Fitting a helical minibinder to an Hsp90 activator homologue

A patch of methionines, leucines and aromatic rings with charged and polar groups scattered among them poses a chemical problem: a binder has to cover the greasy parts without stranding the groups that prefer water. Our target, an Activator of Hsp90 ATPase homologue 1/2-like C-terminal domain-containing protein from Actinomycetes, presents such a patch.

The target sequence is: MTETTYEVNISRYFDAAPELVYRAFTDPEQLAQWFGPLMFVVPIDTVDVDVRPGGHWKLTMVGKDNPEWRAPINATFTEVVENQLIVGYETAESIPGIEDGTQMSLSIEFIPEGDGTRLELRQGPFPEQMREMSELGWSQSFYKLDALLATPPQFRNTPVEDAS

The starting binder, with 76 residues in four helices, is: MSEEAFEKLAELATALHASPGGGNYKIGREIAEMILEAFEDEDPTVREIVDFLKSLSPEELDEFLREAYRRYKRRR

Computed backbone of the complex, before any changes:
Amino acid sequence: MTETTYEVNISRYFDAAPELVYRAFTDPEQLAQWFGPLMFVVPIDTVDVDVRPGGHWKLTMVGKDNPEWRAPINATFTEVVENQLIVGYETAESIPGIEDGTQMSLSIEFIPEGDGTRLELRQGPFPEQMREMSELGWSQSFYKLDALLATPPQFRNTPVEDAS
Amino acid sequence: MSEEAFEKLAELATALHASPGGGNYKIGREIAEMILEAFEDEDPTVREIVDFLKSLSPEELDEFLREAYRRYKRRR
């Protein structure tokens, strides 16, 4: 039986224009505010982004309550279309079941939808259960991204002082 | 839990913190240990653990992992 899905696929709406969501992925100061699961933070001095084909996307996630947890990311862009598309890869190292040096692709589209953005993310390949957990990790990061993009909070859980 | 099941959980825990570029398996193993200890005497399968984690909201998952971490560190 060869029923397999080895790729993360996330479709997520953000209540912000595509240029704002794109900037959150490419601006070091914004990345330092939202990237990573809730147990992690990204120190600004670890963020180094060169947004162009062949450029790099680097940062280190550090445990919020455990500074010994340090997880560096070093990705390379292969395609960049400002405010619309980011494509790149990360090189697998020390991942059981995956040969060191394997390129794992990441593709993010920023699609206008209403007054906001439909983000389409694809990443892989992954073993099936690893894909499930990676999707869960992205969900945590995107929870923080929602909070960043809602500053100031316009249409979410923030009360409007004049409304009744 | 067998050694094989634990290694699988550690692989999955590595993926939990969206660490696609390497170097994170040591953190994954620690997270796996702390998650397993949070279940104490229940002896869940890997599938049961994954299903439980997926059932939590982002805030609930963060709270679960942070509390598990605090207990894990106290035992060390």

All structures and binding outcomes here are computed, and none has been checked by experiment. Each candidate makes one replacement in the parent sequence, meaning the best binder so far.

How does the candidate with D to L at position 62 bind compared with the parent sequence? It is predicted to bind about as well. Both side chains rest against the target's L38 from the binder's fourth helix. Leucine looks the more natural partner, but it brings no net gain, and the binder's M34 loses touch with target M39. D62 stays.

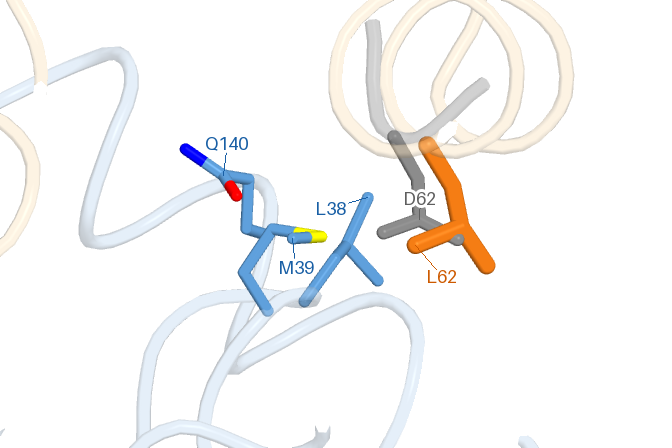
D to L at position 62 near target L38, M39 and Q140, with the old side chain gray, the new one orange and target residues blue. Dashes in these pictures mark polar contacts in a single prediction; only those that persist from model to model count as bonds in the text.

Is L to R at position 61 going to weaken binding? Yes, the prediction is worse. Arginine lies against the same target residues as leucine, L136 and Q140, from the fourth helix. The likely cost is a charge placed beside a hydrophobic side chain without a salt bridge to compensate. L61 is kept.

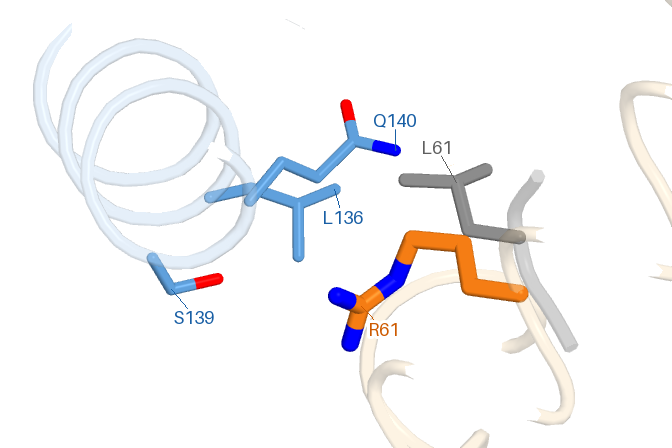
L to R at position 61, with target L136, S139 and Q140.

Does E to D at position 30 disrupt association with the target? No, modelled association is essentially unaffected. The shorter acid, on the second helix, still touches target W69 and hydrogen bonds to it. A few contacts shift elsewhere, and the parent sequence stands.

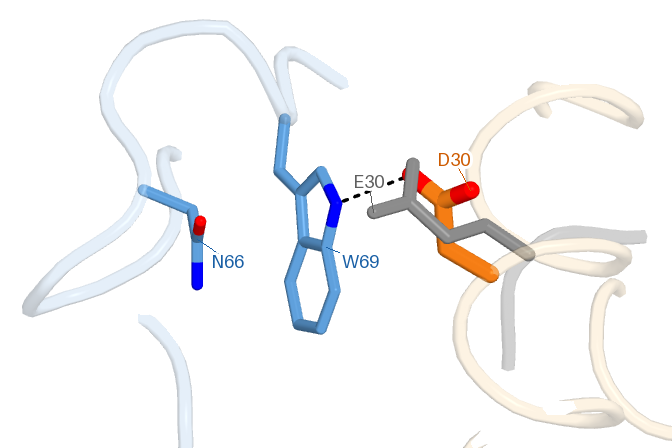
E to D at position 30, with target N66 and W69.

What does N to D at position 24 do to binding? It makes little predicted difference. This binder loop residue only grazes target R70 and A71 as asparagine, and R70 as aspartate. The new charge forms no salt bridge with that arginine, and although binder G21 gains a backbone hydrogen bond to target E90, N24 remains.

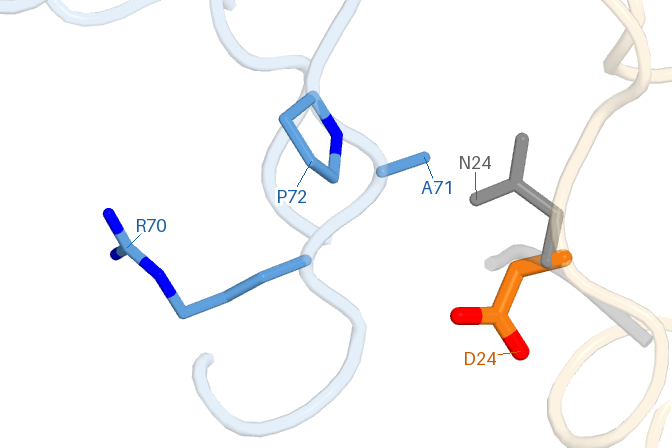
N to D at position 24, with target R70, A71 and P72.

Will the candidate with K to R at position 54 bind worse? No, about equally in the model. Either base reaches from the third helix to form a salt bridge with target E132. Arginine adds packing against E132 and L136 to no clear benefit, so the lysine is retained.

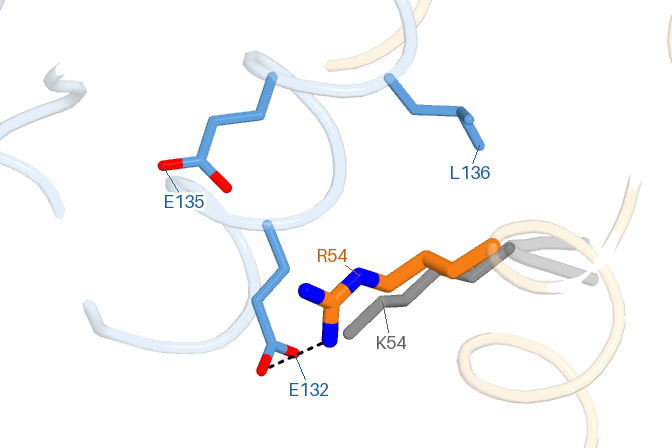
K to R at position 54, with target E132, E135 and L136.

Does I to V at position 27 interfere with association? No, the computed result is much the same. Isoleucine on the second helix touches target W69 and R70, while the smaller valine reaches only W69, suggesting that the R70 contact contributes little. The parent sequence keeps I27.

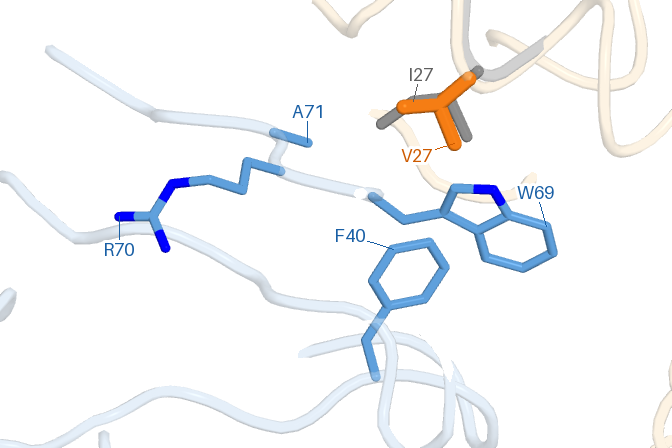
I to V at position 27, with target F40, W69, R70 and A71.

How does L to Y at position 16 compare with the parent sequence? It is predicted to bind more tightly. Leucine on the first helix touches target M133 and L136. Tyrosine keeps both, extends to P37, G137 and Q140, and hydrogen bonds to Q140. Glycine's lack of a side chain plausibly leaves room for a flat ring to lie against the target helix. Y16 joins the parent sequence.

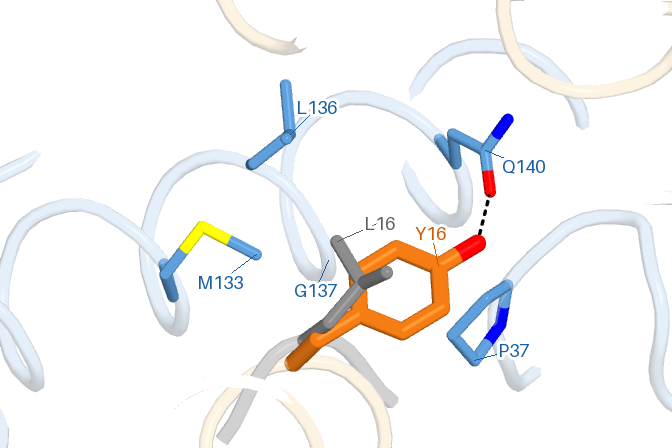
L to Y at position 16, with target P37, M133, L136, G137 and Q140.

Is the candidate with L to P at position 65 going to bind worse? Yes, far worse by prediction. Leucine sits against target M39, whereas proline makes no lasting contact, and the binder's P58 and E59 lose interactions with target Q140 and Y143. Proline cannot donate a backbone hydrogen bond, so it probably disturbs the fourth helix as well as removing a hydrophobic contact. L65 stays.

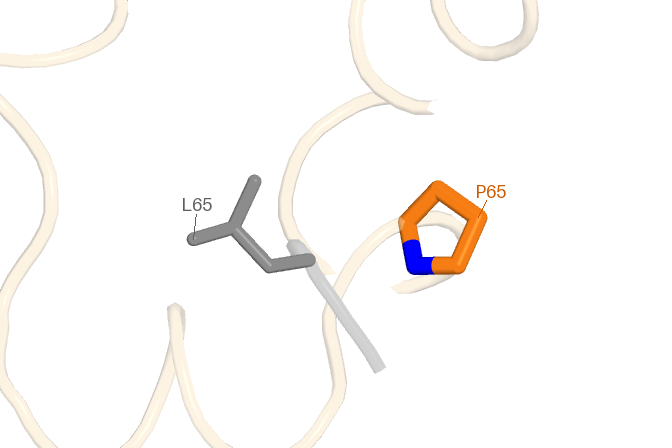
L to P at position 65, with the old binder laid onto the new pose and no target residue near enough to draw.

Does E to I at position 59 disrupt association? No, predicted association improves. Glutamate, early in the fourth helix, touches target Y143 and hydrogen bonds to it. Isoleucine gives up that bond but keeps the packing, which suggests that the ring is better served by a nonpolar neighbour than by a charge. I59 is carried forward.

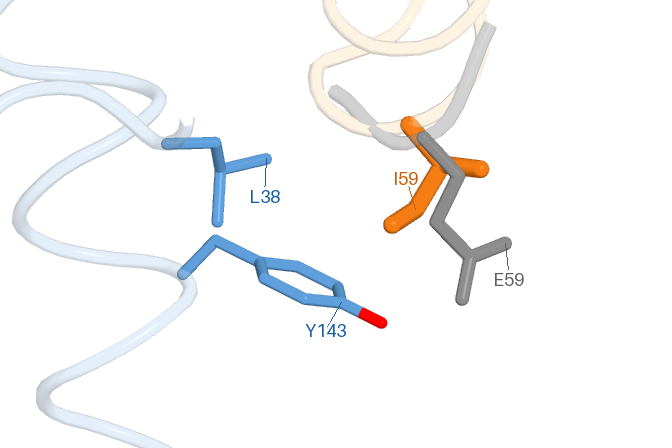
E to I at position 59, with target L38 and Y143.

How does the candidate with L to A at position 12 bind? More tightly than the parent sequence, according to the model. Leucine on the first helix meets target Q129, M130 and M133, and alanine drops the M130 contact. Elsewhere, the binder's P20 and R66 gain hydrogen bonds to target Q123 and L38, and its V50 moves from M133 to Q129. A smaller side chain may let the whole binder settle more comfortably. A12 is adopted.

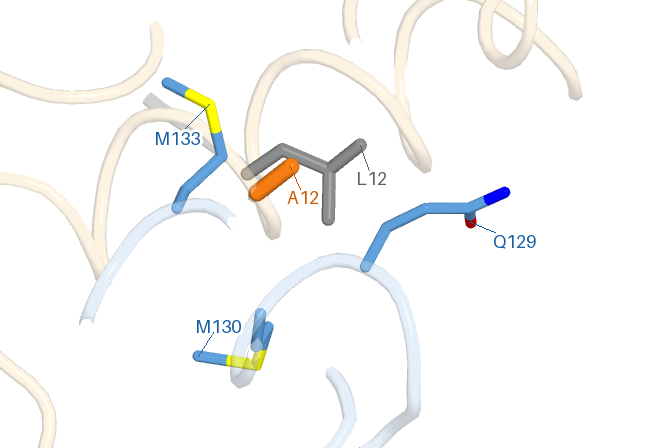
L to A at position 12, with target Q129, M130 and M133.

Will P to D at position 58 make binding worse? No, it is expected to stay about level. At the start of the fourth helix, aspartate preserves proline's packing on target Q140 and Y143 and the backbone hydrogen bond to Q140. It also hydrogen bonds to S139, perhaps only replacing a bond to water. P58 remains.

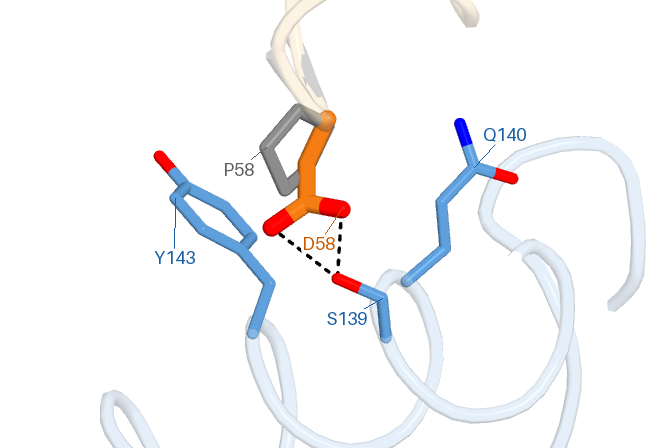
P to D at position 58, with target S139, Q140 and Y143.

Does Y to F at position 16 upset association? No, it is practically unchanged in the prediction. In the current parent sequence, tyrosine touches target P37, F40, G137 and Q140. Phenylalanine keeps P37 and G137, trades the others for M133 and L136, and cannot hydrogen bond to Q140. The earlier gain therefore seems to come from the ring more than the hydroxyl. Y16 is retained.

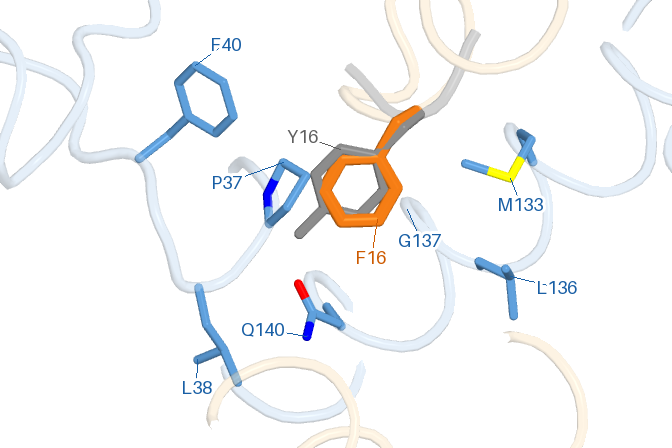
Y to F at position 16, with target P37, L38, F40, M133, L136, G137 and Q140.

How does A to F at position 12 affect binding? Predicted binding is weaker. The ring adds target M130 to alanine's contacts with Q129 and M133, but binder V50 loses Q129 and binder R66 loses its hydrogen bond to the L38 backbone. Bulk here may prop the two proteins apart, and A12 stays.

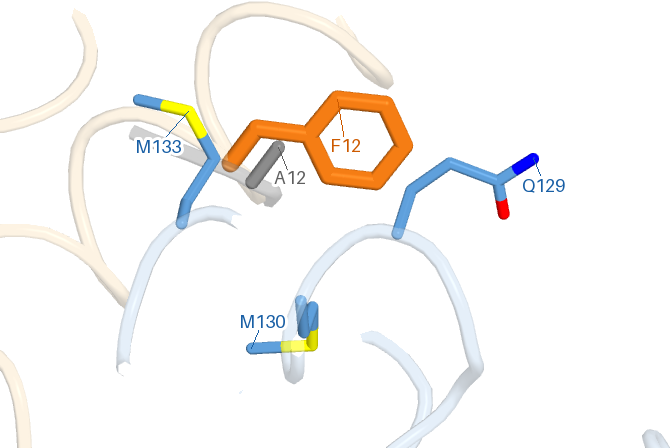
A to F at position 12, with target Q129, M130 and M133.

Is A to I at position 12 going to bind worse? Yes, the model ranks it below the parent sequence. Isoleucine also reaches target M130, and binder V50 again loses Q129. With leucine, phenylalanine and isoleucine all trailing alanine, size is the simplest explanation. Alanine is kept.

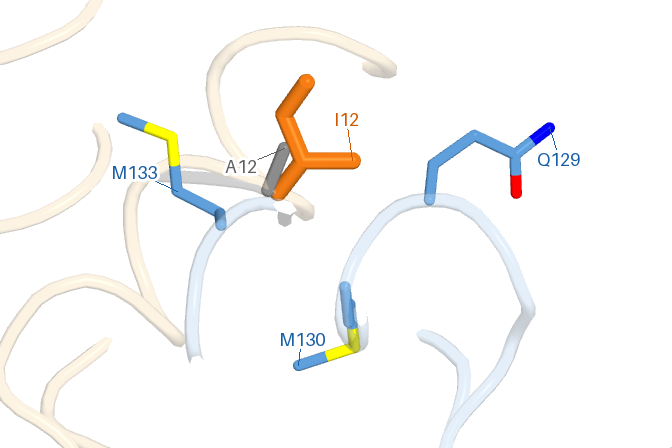
A to I at position 12, with target Q129, M130 and M133.

Does K to H at position 8 disrupt association? No, computed association barely changes. Neither side chain on this part of the first helix holds a consistent contact with the target. The binder's P20 and V50 lose interactions with target Q123 and Q129 at no evident cost, and K8 remains.

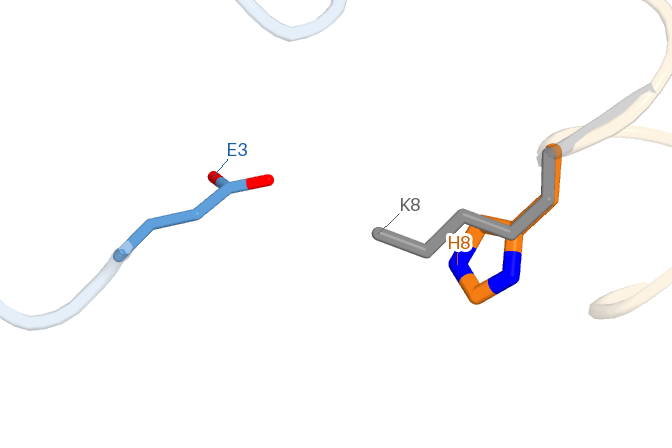
K to H at position 8, with target E3.

How does the candidate with P to F at position 20 compare? It is predicted to bind much as the parent sequence does. From a binder loop, proline touches target A75 and L106 and makes a backbone hydrogen bond to Q123. Phenylalanine loses that bond while spreading onto W57, G88, Y89 and E90. The changes may cancel, though the contacts alone do not settle why. P20 stays.

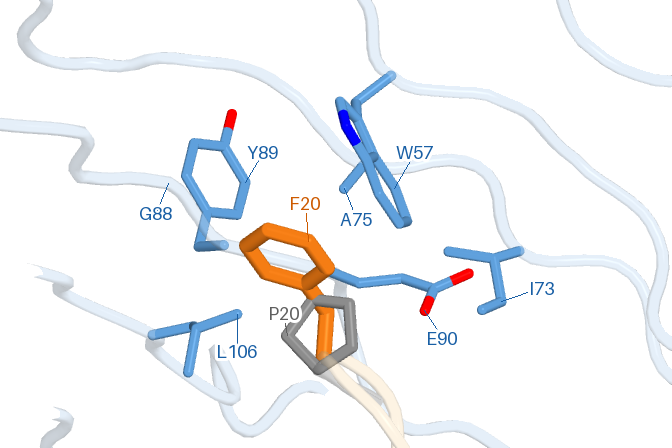
P to F at position 20, with target W57, I73, A75, G88, Y89, E90 and L106.

The best design overall carries L to Y at position 16, E to I at position 59 and L to A at position 12. Its modelled interface is confident, and it is predicted to bind far better than the starting binder.

Its sequence is: MSEEAFEKLAEAATAYHASPGGGNYKIGREIAEMILEAFEDEDPTVREIVDFLKSLSPIELDEFLREAYRRYKRRR

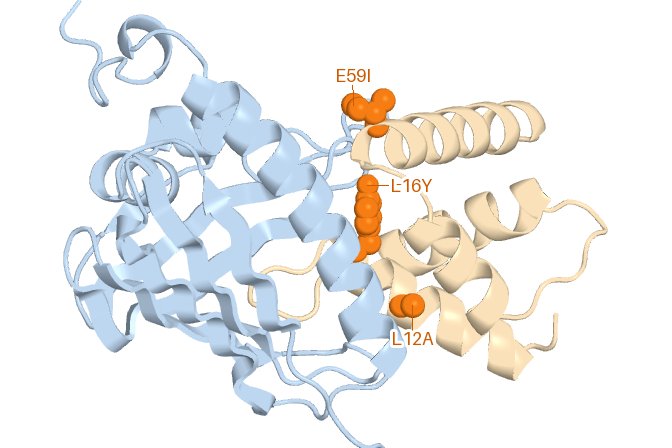
The final complex, with the target pale blue, the binder pale orange and the side chains that differ from the start as orange spheres.

For this target, the predictions favor side chains sized to the helix running from Q129 to Y143. That means a small residue at binder position 12 against target Q129 and M133, an aromatic ring at 16 over P37 and G137, and a nonpolar side chain at 59 beside Y143. They also favor keeping leucine at 61 near target Q140 and at 65 against M39.

Around these positions, the models accept either acid at binder position 30 for target W69, either isoleucine or valine at 27 against the same ring, and either lysine or arginine at 54 for E132. The replacements tried at 8, 20, 24, 58 and 62 make little predicted difference. What the predictions advise against is bulk at 12, arginine at 61 and, above all, proline at 65 within the fourth helix.